How do you grip a protein surface where charged and greasy side chains lie side by side? Covering the greasy ones can also strip water from the charged ones, which then need new partners. That is the problem posed by a site on a DUF951 domain-containing protein from a Clostridiales bacterium, where arginines, aspartates and nonpolar residues share a few strands and a neighbouring helix.

Here is the target: MPLPLSVGEKVKMKKKHPCGGDVFTLQRVGADIRASCDTCGSHIRMPRRDFEKRIKKIEGAEVNSSPDRGKELEKGAD

And here is our starting binder, an antibody Fv: VH: QVQLVQSGAEVRKPGASVKVSCKASGDSFSDYIYSWVRQAPGQGLEWMGSILPARDSTAYAQKFQGRVTITADESTSTAYMELSSLRSEDTAIYYCAREDDSKDALDSWGKGTLVTVSS VL: DIQMTQSPSTLSASIGDRVTITCRASEGIYDFLAWYQQKPGKAPKLLIYKATSLESGAPSRFSGSGSGTDFTLTISSLQPDDFATYYCQQLYQSPGTFGGGTKLEIK

Folding the sequences together gives this model.
């Protein structure tokens, strides 16, 4: 049963990225996850099940990153 | 299907900068990743960086960190790559390419922009 | 960074031959591996995505296999149009590194 993950959410991963960062922002949520490291911008992809196992904590979505942004975040499907 | 139309060939001297454009035709420009890949004469392909315009999310190869800037203009559906402090070894064809969201691969490529850096 | 080791760097073959080209990742990349074909003076063209899926319009004589660290591109019966340079690329994590290429030449 998949975790309720959404595009734009930030997750703290159990292992740090080589740059030292451990918080990632979800960019695509589906059968595979694509996420970017908040510290260095590197992207990573992996199967959703394996990604979920590596999550330490779901930290929530970034809010109001642009004052005039009206775009709805893309929702992923499993 | 997307078409990627790149700006024309450029000649620069060492120490200058160059900015290459990549105009995408098609829907949803902002929702796809656009990557920049270069190829020096007779050499292989080298990934430089990428942008996801909808999130203004960029990633750069460490080799180019500090010299390359990748941007996007959503109103014109155009991605840009600017490379500064040019050296002769930066002479290459610079490609833009788009990742298909379902393939996780560069399925559409521009024709390339030749940048020549000569002393 | 993930190193992509592609072999051989040059391959000479005859029309009708079965050809294999290998690509090895320095760490596990699941199936996030693409193969590209490039002819002189042209942009690369996607051939295989997700290690094994044939791109629309690519000839069925091309196939990809592997997962994890070891990947193979196979041409079952070489045709004249197949003489080109082939590259693998990992798309598991940034930077999306390419293999060094395999130039496939007519024997």
């Amino acid at each position: 049963m998949p975790l309720p993950l959404s595009v734009g959410e930030k997750v703290k991963m159990k292992k740090k990225h080589p740059c030292g960062g451990d918080v990632f922002t979800l960019q695509r949520v589906g059968a595979d996850i694509r996420a970017s490291c908040d510290t260095c911008g590197s992207h990573i992809r992996m199967p959703r099940r394996d990604f979920e196992k590596r999550i330490k904590k779901i930290e929530g979505a970034e809010v109001n990153s642009s004052p005039d942004r009206g775009k709805e975040l893309e929702k992923g499907a499993d | 299907q997307v078409q990627l139309v790149q700006s024309g060939a450029e000649v620069r001297k060492p120490g200058a900068s160059v900015k290459v454009s990549c105009k995408a035709s098609g829907d949803s420009f902002s929702d796809y990743i656009y990557s920049w890949v270069r190829q020096a004469p007779g050499q292989g392909l080298e990934w430089m960086g990428s942008i996801l315009p909808a999130r203004d999310s960029t990633a750069y190869a460490q080799k180019f960190q500090g010299r390359v800037t990748i941007t996007a203009d959503e109103s014109t559906s155009t991605a840009y790559m600017e490379l500064s402090s040019l050296r002769s070894e930066d002479t290459a064809i610079y490609y833009c390419a788009r990742e298909d969201d379902s393939k996780d691969a560069l399925d559409s490529w521009g024709k390339g922009t030749l940048v020549t850096v000569s002393s | 960074d993930i190193q992509m080791t592609q072999s051989p760097s040059t391959l000479s073959a005859s029309i009708g031959d079965r050809v294999t080209i290998t690509c090895r990742a320095s760490e596990g990349i699941y199936d996030f591996l693409a193969w590209y074909q490039q002819k002189p003076g042209k942009a690369p063209k996607l051939l295989i995505y997700k290690a094994t899926s044939l791109e629309s319009g690519a000839p069925s004589r091309f196939s990809g296999s592997g997962s994890g660290t070891d990947f193979t591109l196979t041409i079952s019966s070489l045709q004249p149009d197949d003489f080109a340079t082939y590259y693998c690329q990992q798309l598991y994590q940034s930077p999306g590194t390419f293999g060094g290429g395999t130039k496939l030449e007519i024997k």

Every structure and binding effect we discuss is a computed prediction, with no laboratory measurement behind it. Residues are numbered sequentially along each chain, without a standard antibody scheme. At each step, a script mutates the best design so far, the incumbent, and we compare the two.

## Step 1: Two peripheral positions

Given heavy-chain R55L + light-chain Q93K, the model expects greatly diminished binding. In the incumbent, heavy-chain R55 rests against target Q27, and light-chain Q93 against target I44. The variant cannot be placed reliably, so we have no new contacts to read. Lysine may be unwelcome near so many arginines, but we cannot separate the two mutations. We keep the starting design.

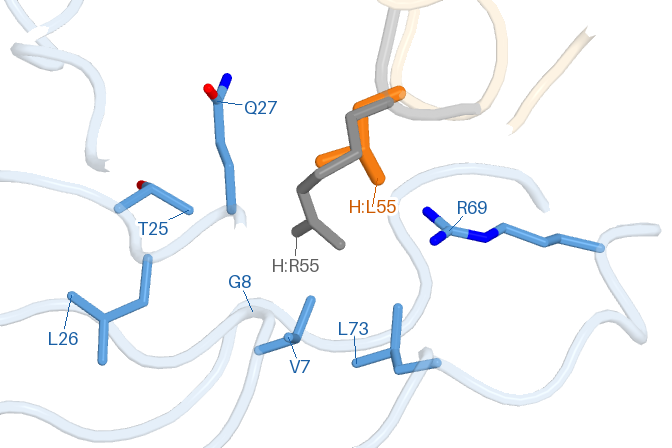
Heavy-chain R55L is laid onto the earlier pose near target T25, L26 and Q27, with the old side chain gray, the new one orange and target residues blue. In every panel, a dashed line is a polar contact in that particular model; the description keeps to bonds found in a majority of the models.

## Step 2: CDR-H2 and CDR-L3

Within the binder, heavy-chain S57N + light-chain Y92G sharply decreases predicted affinity. Heavy-chain S57 hydrogen-bonds to target Q27 and H43. Light-chain Y92 lies against target I44 and R45 and pairs backbone to backbone with R45. No dependable pose emerges after the change. Glycine could loosen that pairing, though the asparagine could also be responsible. We discard both.

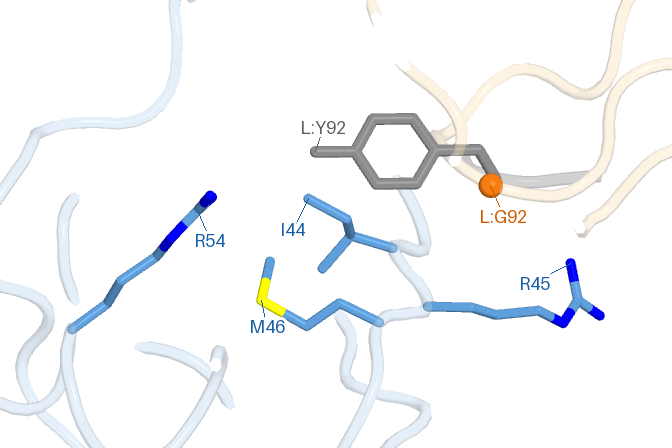
Light-chain Y92G is overlaid on the earlier pose beside target I44, R45 and M46.

## Step 3: Two charges become amides

The sequence containing heavy-chain R55N + D101N is predicted to bind about as tightly as the incumbent. Heavy-chain N55 only grazes target Q27. In CDR-H3, heavy-chain N101 keeps the backbone hydrogen bond to target R28 but gives up the aspartate's salt bridges to R28 and R34. Those bridges look dispensable, at least in this combination. A tie leaves the incumbent in place.

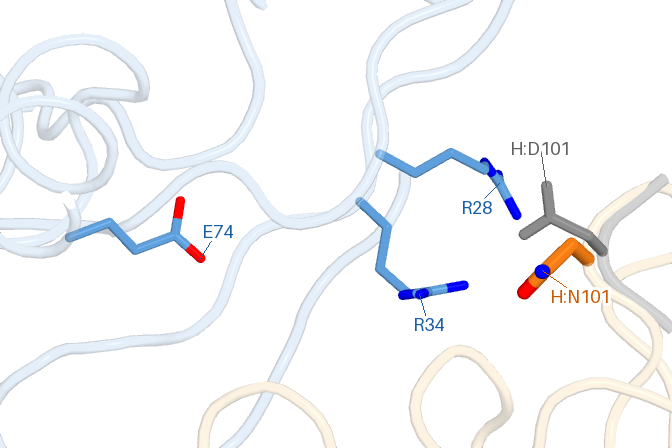
Heavy-chain D101N is shown with target R28 and R34.

## Step 4: Leucine to glycine

In the event of heavy-chain L52G, predicted affinity stays roughly put. This CDR-H2 leucine packs against target Q27, whereas glycine merely brushes Q27 and H43. If a whole side chain can go unmissed, its packing probably contributes little. The incumbent stays.

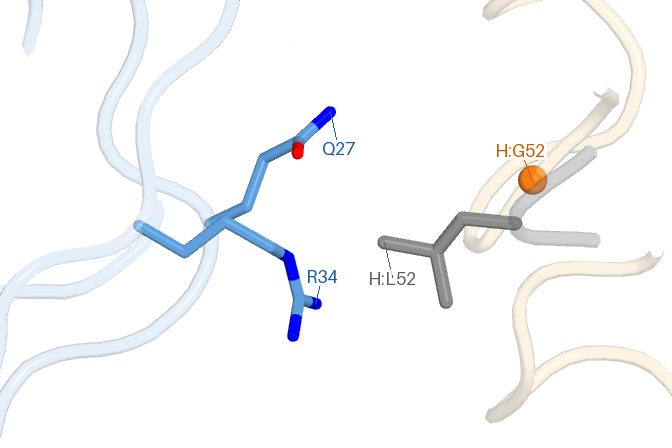
Heavy-chain L52G is shown with target Q27 and R34.

## Step 5: Methionine in CDR-L1

Light-chain F32M strongly disfavors binding in the prediction. The phenylalanine lies against target D32, R45 and M46, and with methionine the model finds no convincing arrangement. Both side chains are greasy, so I infer that the flat, rigid ring supplies something a flexible chain cannot. We keep phenylalanine.

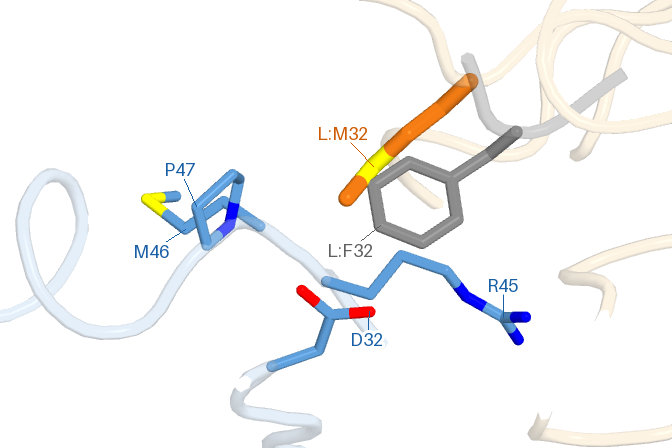
Light-chain F32M is shown with target D32, R45, M46 and P47.

## Step 6: Valine in CDR-L1

Given light-chain F32V, the model expects far weaker binding. Again the pose is uncertain. Valine is short and branched, and probably cannot span target D32, R45 and M46 as the ring does. Two nonaromatic replacements now point the same way, and the incumbent is unchanged.

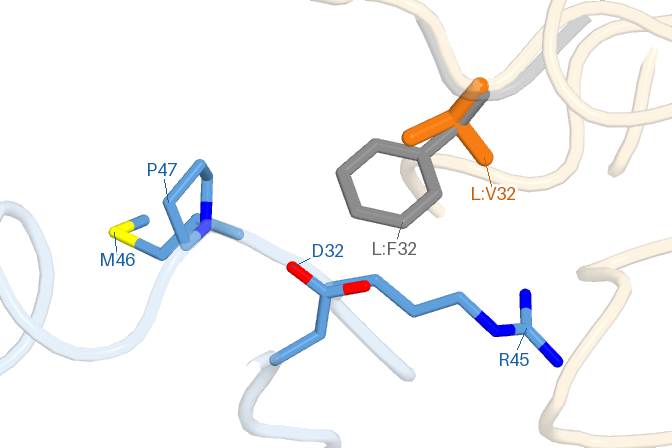
Light-chain F32V is overlaid on the earlier pose beside target D32, R45, M46 and P47.

## Step 7: Proline in CDR-H1

Within the binder, heavy-chain S30P leaves predicted affinity essentially unaltered. Neither serine nor proline makes lasting contact with the target. Proline restricts the backbone, and this loop apparently accepts that without benefiting from it. We stay with serine.

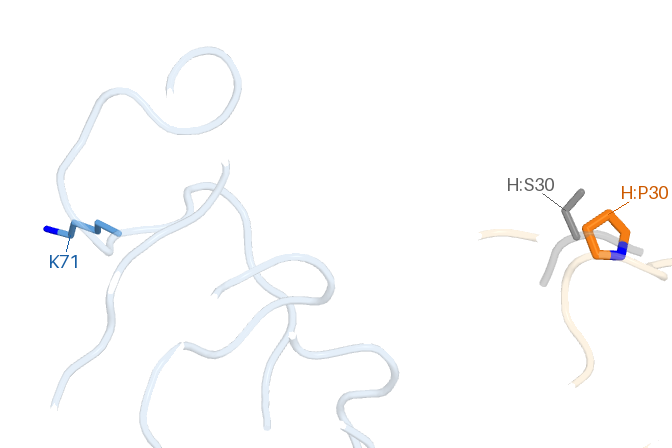
Heavy-chain S30P is shown with target K71.

## Step 8: One added methyl group

The sequence containing heavy-chain S57T is predicted to bind more tightly. Serine hydrogen-bonds to target Q27 and H43; in this model, threonine instead packs against target G41. A glycine leaves its backbone exposed, so the extra methyl may find a close fit there. Still, the contacts alone do not explain why that trade should pay. This becomes the incumbent.

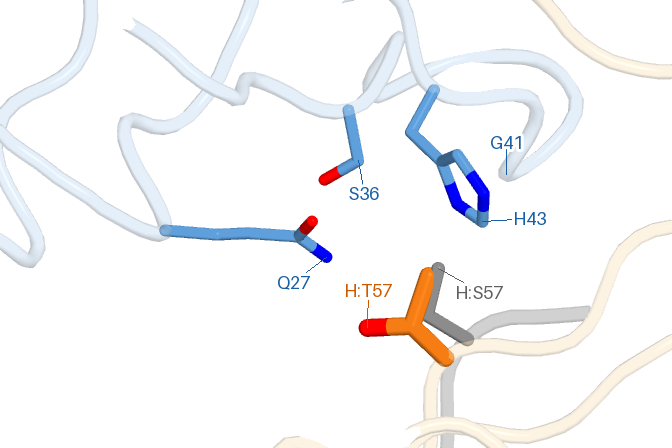
Heavy-chain S57T is shown with target Q27, S36, G41 and H43.

## Step 9: Two acids in CDR-H3

In the event of heavy-chain E99Y + D101S, predicted affinity falls steeply. Heavy-chain E99 forms a salt bridge with target R45, and heavy-chain D101 bridges to target R28 and R34. Without them, the model cannot settle on a pose. Since step 3 tolerated a neutral residue at heavy-chain 101, I suspect the swap of glutamate for bulky tyrosine, but it is not tested alone. We keep both acids.

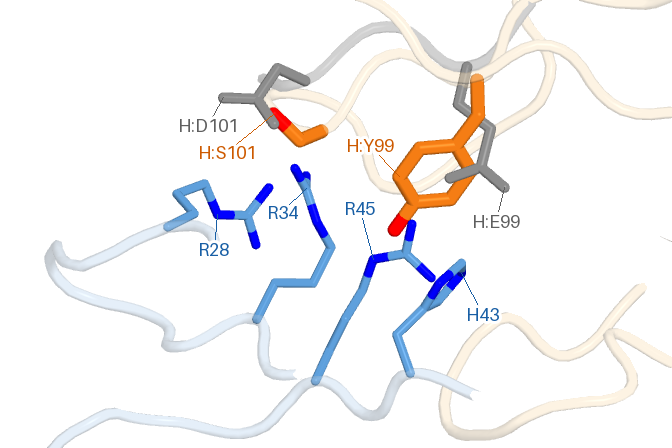
Heavy-chain E99Y + D101S is overlaid on the earlier pose with target R28, R34, H43 and R45.

## Step 10: Facing the helix

Light-chain Y30H disfavors binding, according to the model. This CDR-L1 tyrosine packs against target M46, P47 and D50, and hydrogen-bonds to D50 and R54 in the helix. Histidine retains the packing on P47 and D50 but loses M46 and both hydrogen bonds, presumably because it is shorter. Light-chain F32 picks up contact with target P47, apparently too little to compensate. Tyrosine stays.

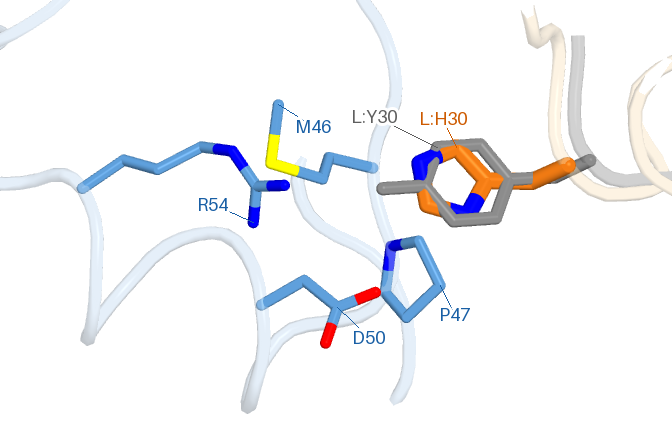
Light-chain Y30H is shown with target M46, P47, D50 and R54.

## Step 11: An aromatic in each chain

Given heavy-chain R55F + light-chain F32Y, the model expects improved binding. In the incumbent, heavy-chain R55 only skims target V7, G8 and T25 through Q27; phenylalanine settles against T25 and Q27. Light-chain Y32 keeps the ring's packing on target D32, R45 and M46, and adds hydrogen bonds to D32 and the M46 backbone.

Notice that tyrosine preserves the ring that methionine and valine lack, while offering a hydroxyl to polar neighbours. Either mutation could account for the gain, and both enter the new incumbent.

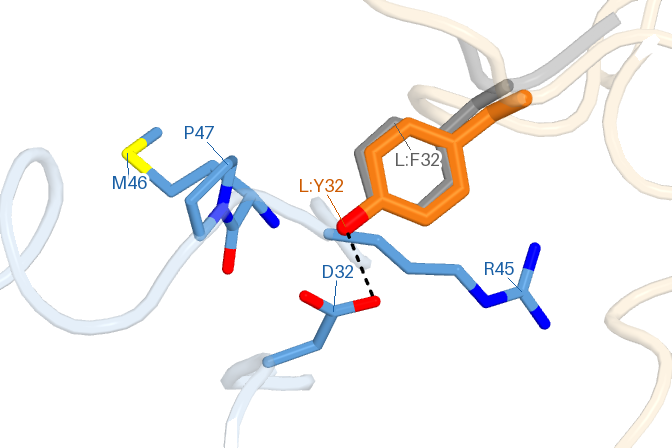
Light-chain F32Y is shown with target D32, R45, M46 and P47.

## Step 12: Tryptophan in CDR-H1

Within the binder, heavy-chain I33W greatly decreases predicted affinity. Isoleucine packs against target R34, but tryptophan holds no stable contact with the target. The pose shifts, pulling heavy-chain F55 off target T25 and Q27, and heavy-chain T57 off target G41. The likely reading is that the large ring does not fit, and the neighbouring loop pays for it. We keep isoleucine.

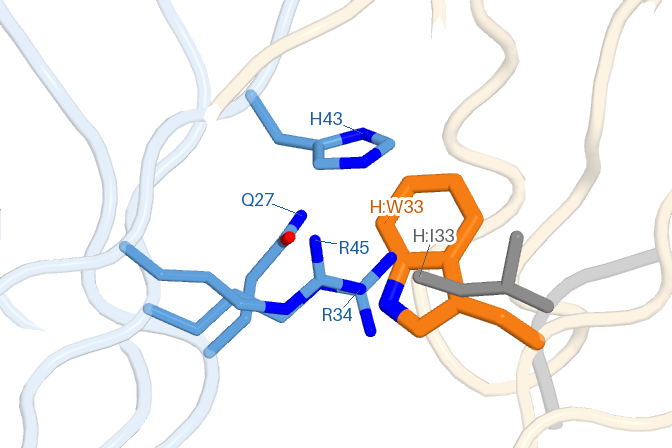
Heavy-chain I33W is shown with target Q27, R34, H43 and R45.

## Step 13: Glycine to glutamate

The sequence containing light-chain G96E is predicted to bind more tightly. The glycine in CDR-L3 has no sustained contact with the target. Glutamate reaches target H43, packing against it and forming a hydrogen bond, and makes a salt bridge with target R45. Light-chain Y32 also gains packing on target P47. The acid seems to fill unused space with a charge that suits its neighbours. This is our new incumbent.

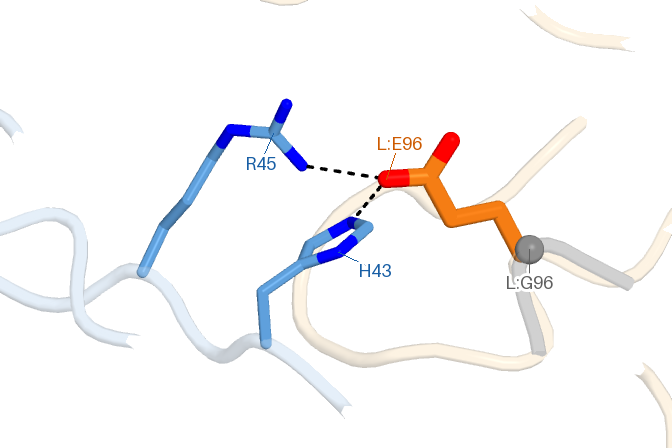
Light-chain G96E is shown with target H43 and R45.

## Step 14: A serine and a glutamate

In the event of heavy-chain T57S + light-chain Q93E, affinity will probably stay about the same. In the incumbent's model, heavy-chain T57 both hydrogen-bonds to target Q27 and packs against G41; serine keeps only the hydrogen bond. Light-chain E93 rests on target I44, as glutamine does. The mutations may offset each other, or the methyl may matter less in this background than in step 8. We adopt neither.

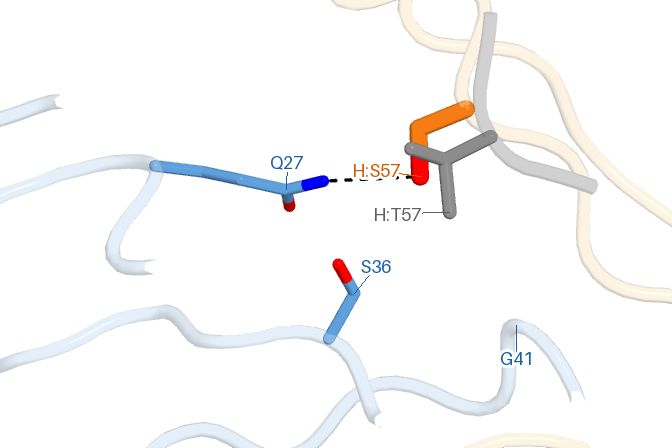
Heavy-chain T57S is shown with target Q27, S36 and G41.

## Step 15: Aspartate in CDR-H2

Heavy-chain L52D has a roughly neutral influence on predicted binding. It exchanges packing on target Q27 for a salt bridge with target R34. The cost of taking water from the charges may cancel their attraction. With glycine also tolerated, this position looks permissive, and leucine remains.

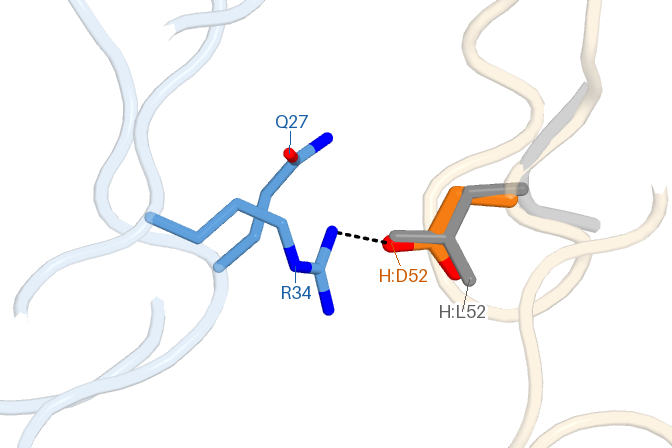
Heavy-chain L52D is shown with target Q27 and R34.

## Step 16: Aspartate to valine

Given heavy-chain D104V, the model expects binding that is little changed. This CDR-H3 aspartate bridges to target R28 and R45, but also sits near the like charge of target D32. Valine keeps only the packing on R45, and heavy-chain D101 loses its bridge to target R34. Relief from repulsion may balance the lost attractions. The incumbent holds.

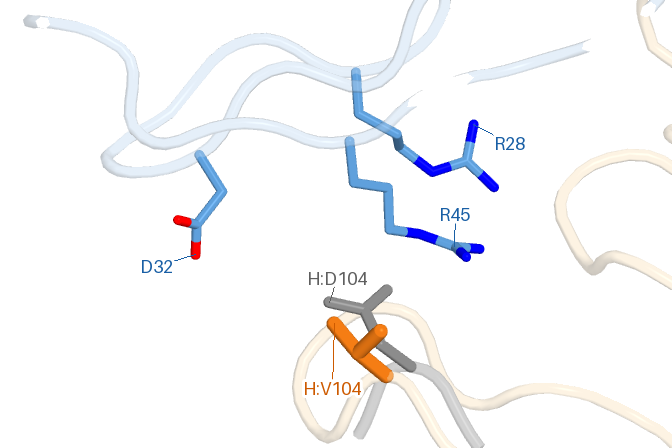
Heavy-chain D104V is shown with target R28, D32 and R45.

## Step 17: Arginine in CDR-L3

Within the binder, light-chain Y92R does not appreciably alter predicted affinity. Tyrosine's packing on target I44, R45 and M46 disappears. Arginine preserves the backbone pairing with target R45 and adds a hydrogen bond to that residue's backbone. This suggests that the pairing matters more than the ring, although the new bond may compensate. We retain tyrosine.

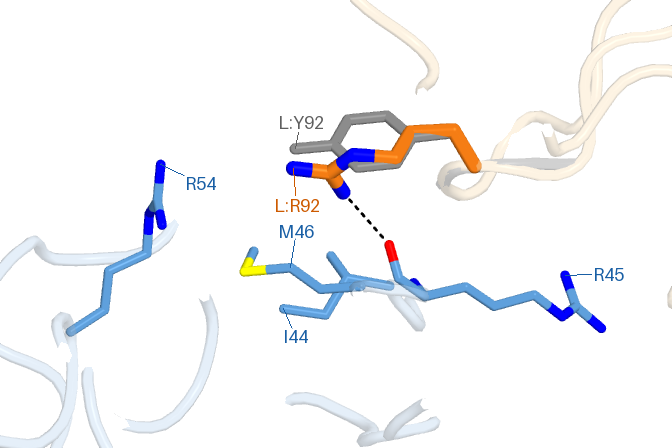
Light-chain Y92R is shown with target I44, R45, M46 and R54.

## What this target wants

The best design carries heavy-chain R55F + S57T and light-chain F32Y + G96E. It is predicted to bind far better than the start, with a confidently modelled interface.

Here is its sequence: VH: QVQLVQSGAEVRKPGASVKVSCKASGDSFSDYIYSWVRQAPGQGLEWMGSILPAFDTTAYAQKFQGRVTITADESTSTAYMELSSLRSEDTAIYYCAREDDSKDALDSWGKGTLVTVSS VL: DIQMTQSPSTLSASIGDRVTITCRASEGIYDYLAWYQQKPGKAPKLLIYKATSLESGAPSRFSGSGSGTDFTLTISSLQPDDFATYYCQQLYQSPETFGGGTKLEIK

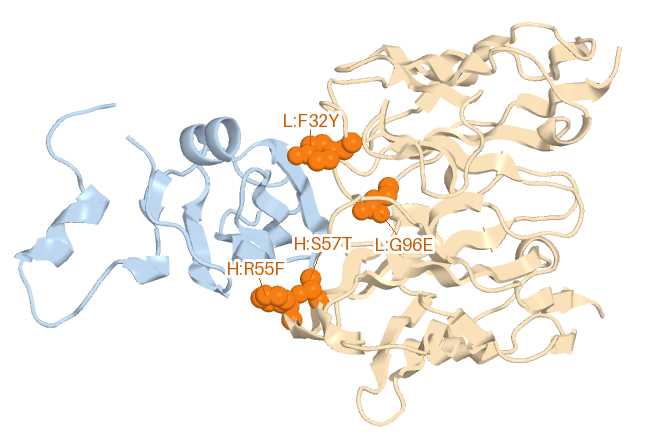
The whole final complex is shown with the target pale blue, the binder pale orange and side chains that differ from the start as orange spheres.

The predictions favor building around the target strand from H43 to P47. Light-chain L91, Y92 and S94 hold it through backbone hydrogen bonds, while glutamates at light-chain 96 and heavy-chain 99 meet target R45. Beside them, the model favors an aromatic ring at light-chain 32, where tyrosine can also bond to target D32, and a tyrosine at light-chain 30 to reach the helix.

On the heavy chain, the predictions favor a modest nonpolar residue at 33 against target R34, threonine at 57 near target G41, and phenylalanine at 55 over target T25 and Q27, though that last mutation is never isolated. Heavy-chain 30, 52, 101 and 104 appear more forgiving.

They argue against removing the ring at light-chain 32, shortening light-chain 30 to histidine, putting tryptophan at heavy-chain 33, or making the paired mutations of steps 1, 2 and 9. And although this surface is rich in arginine, a salt bridge is no guarantee of better predicted binding. The acid that clearly helps in the model occupies a previously unused position and engages both target H43 and R45.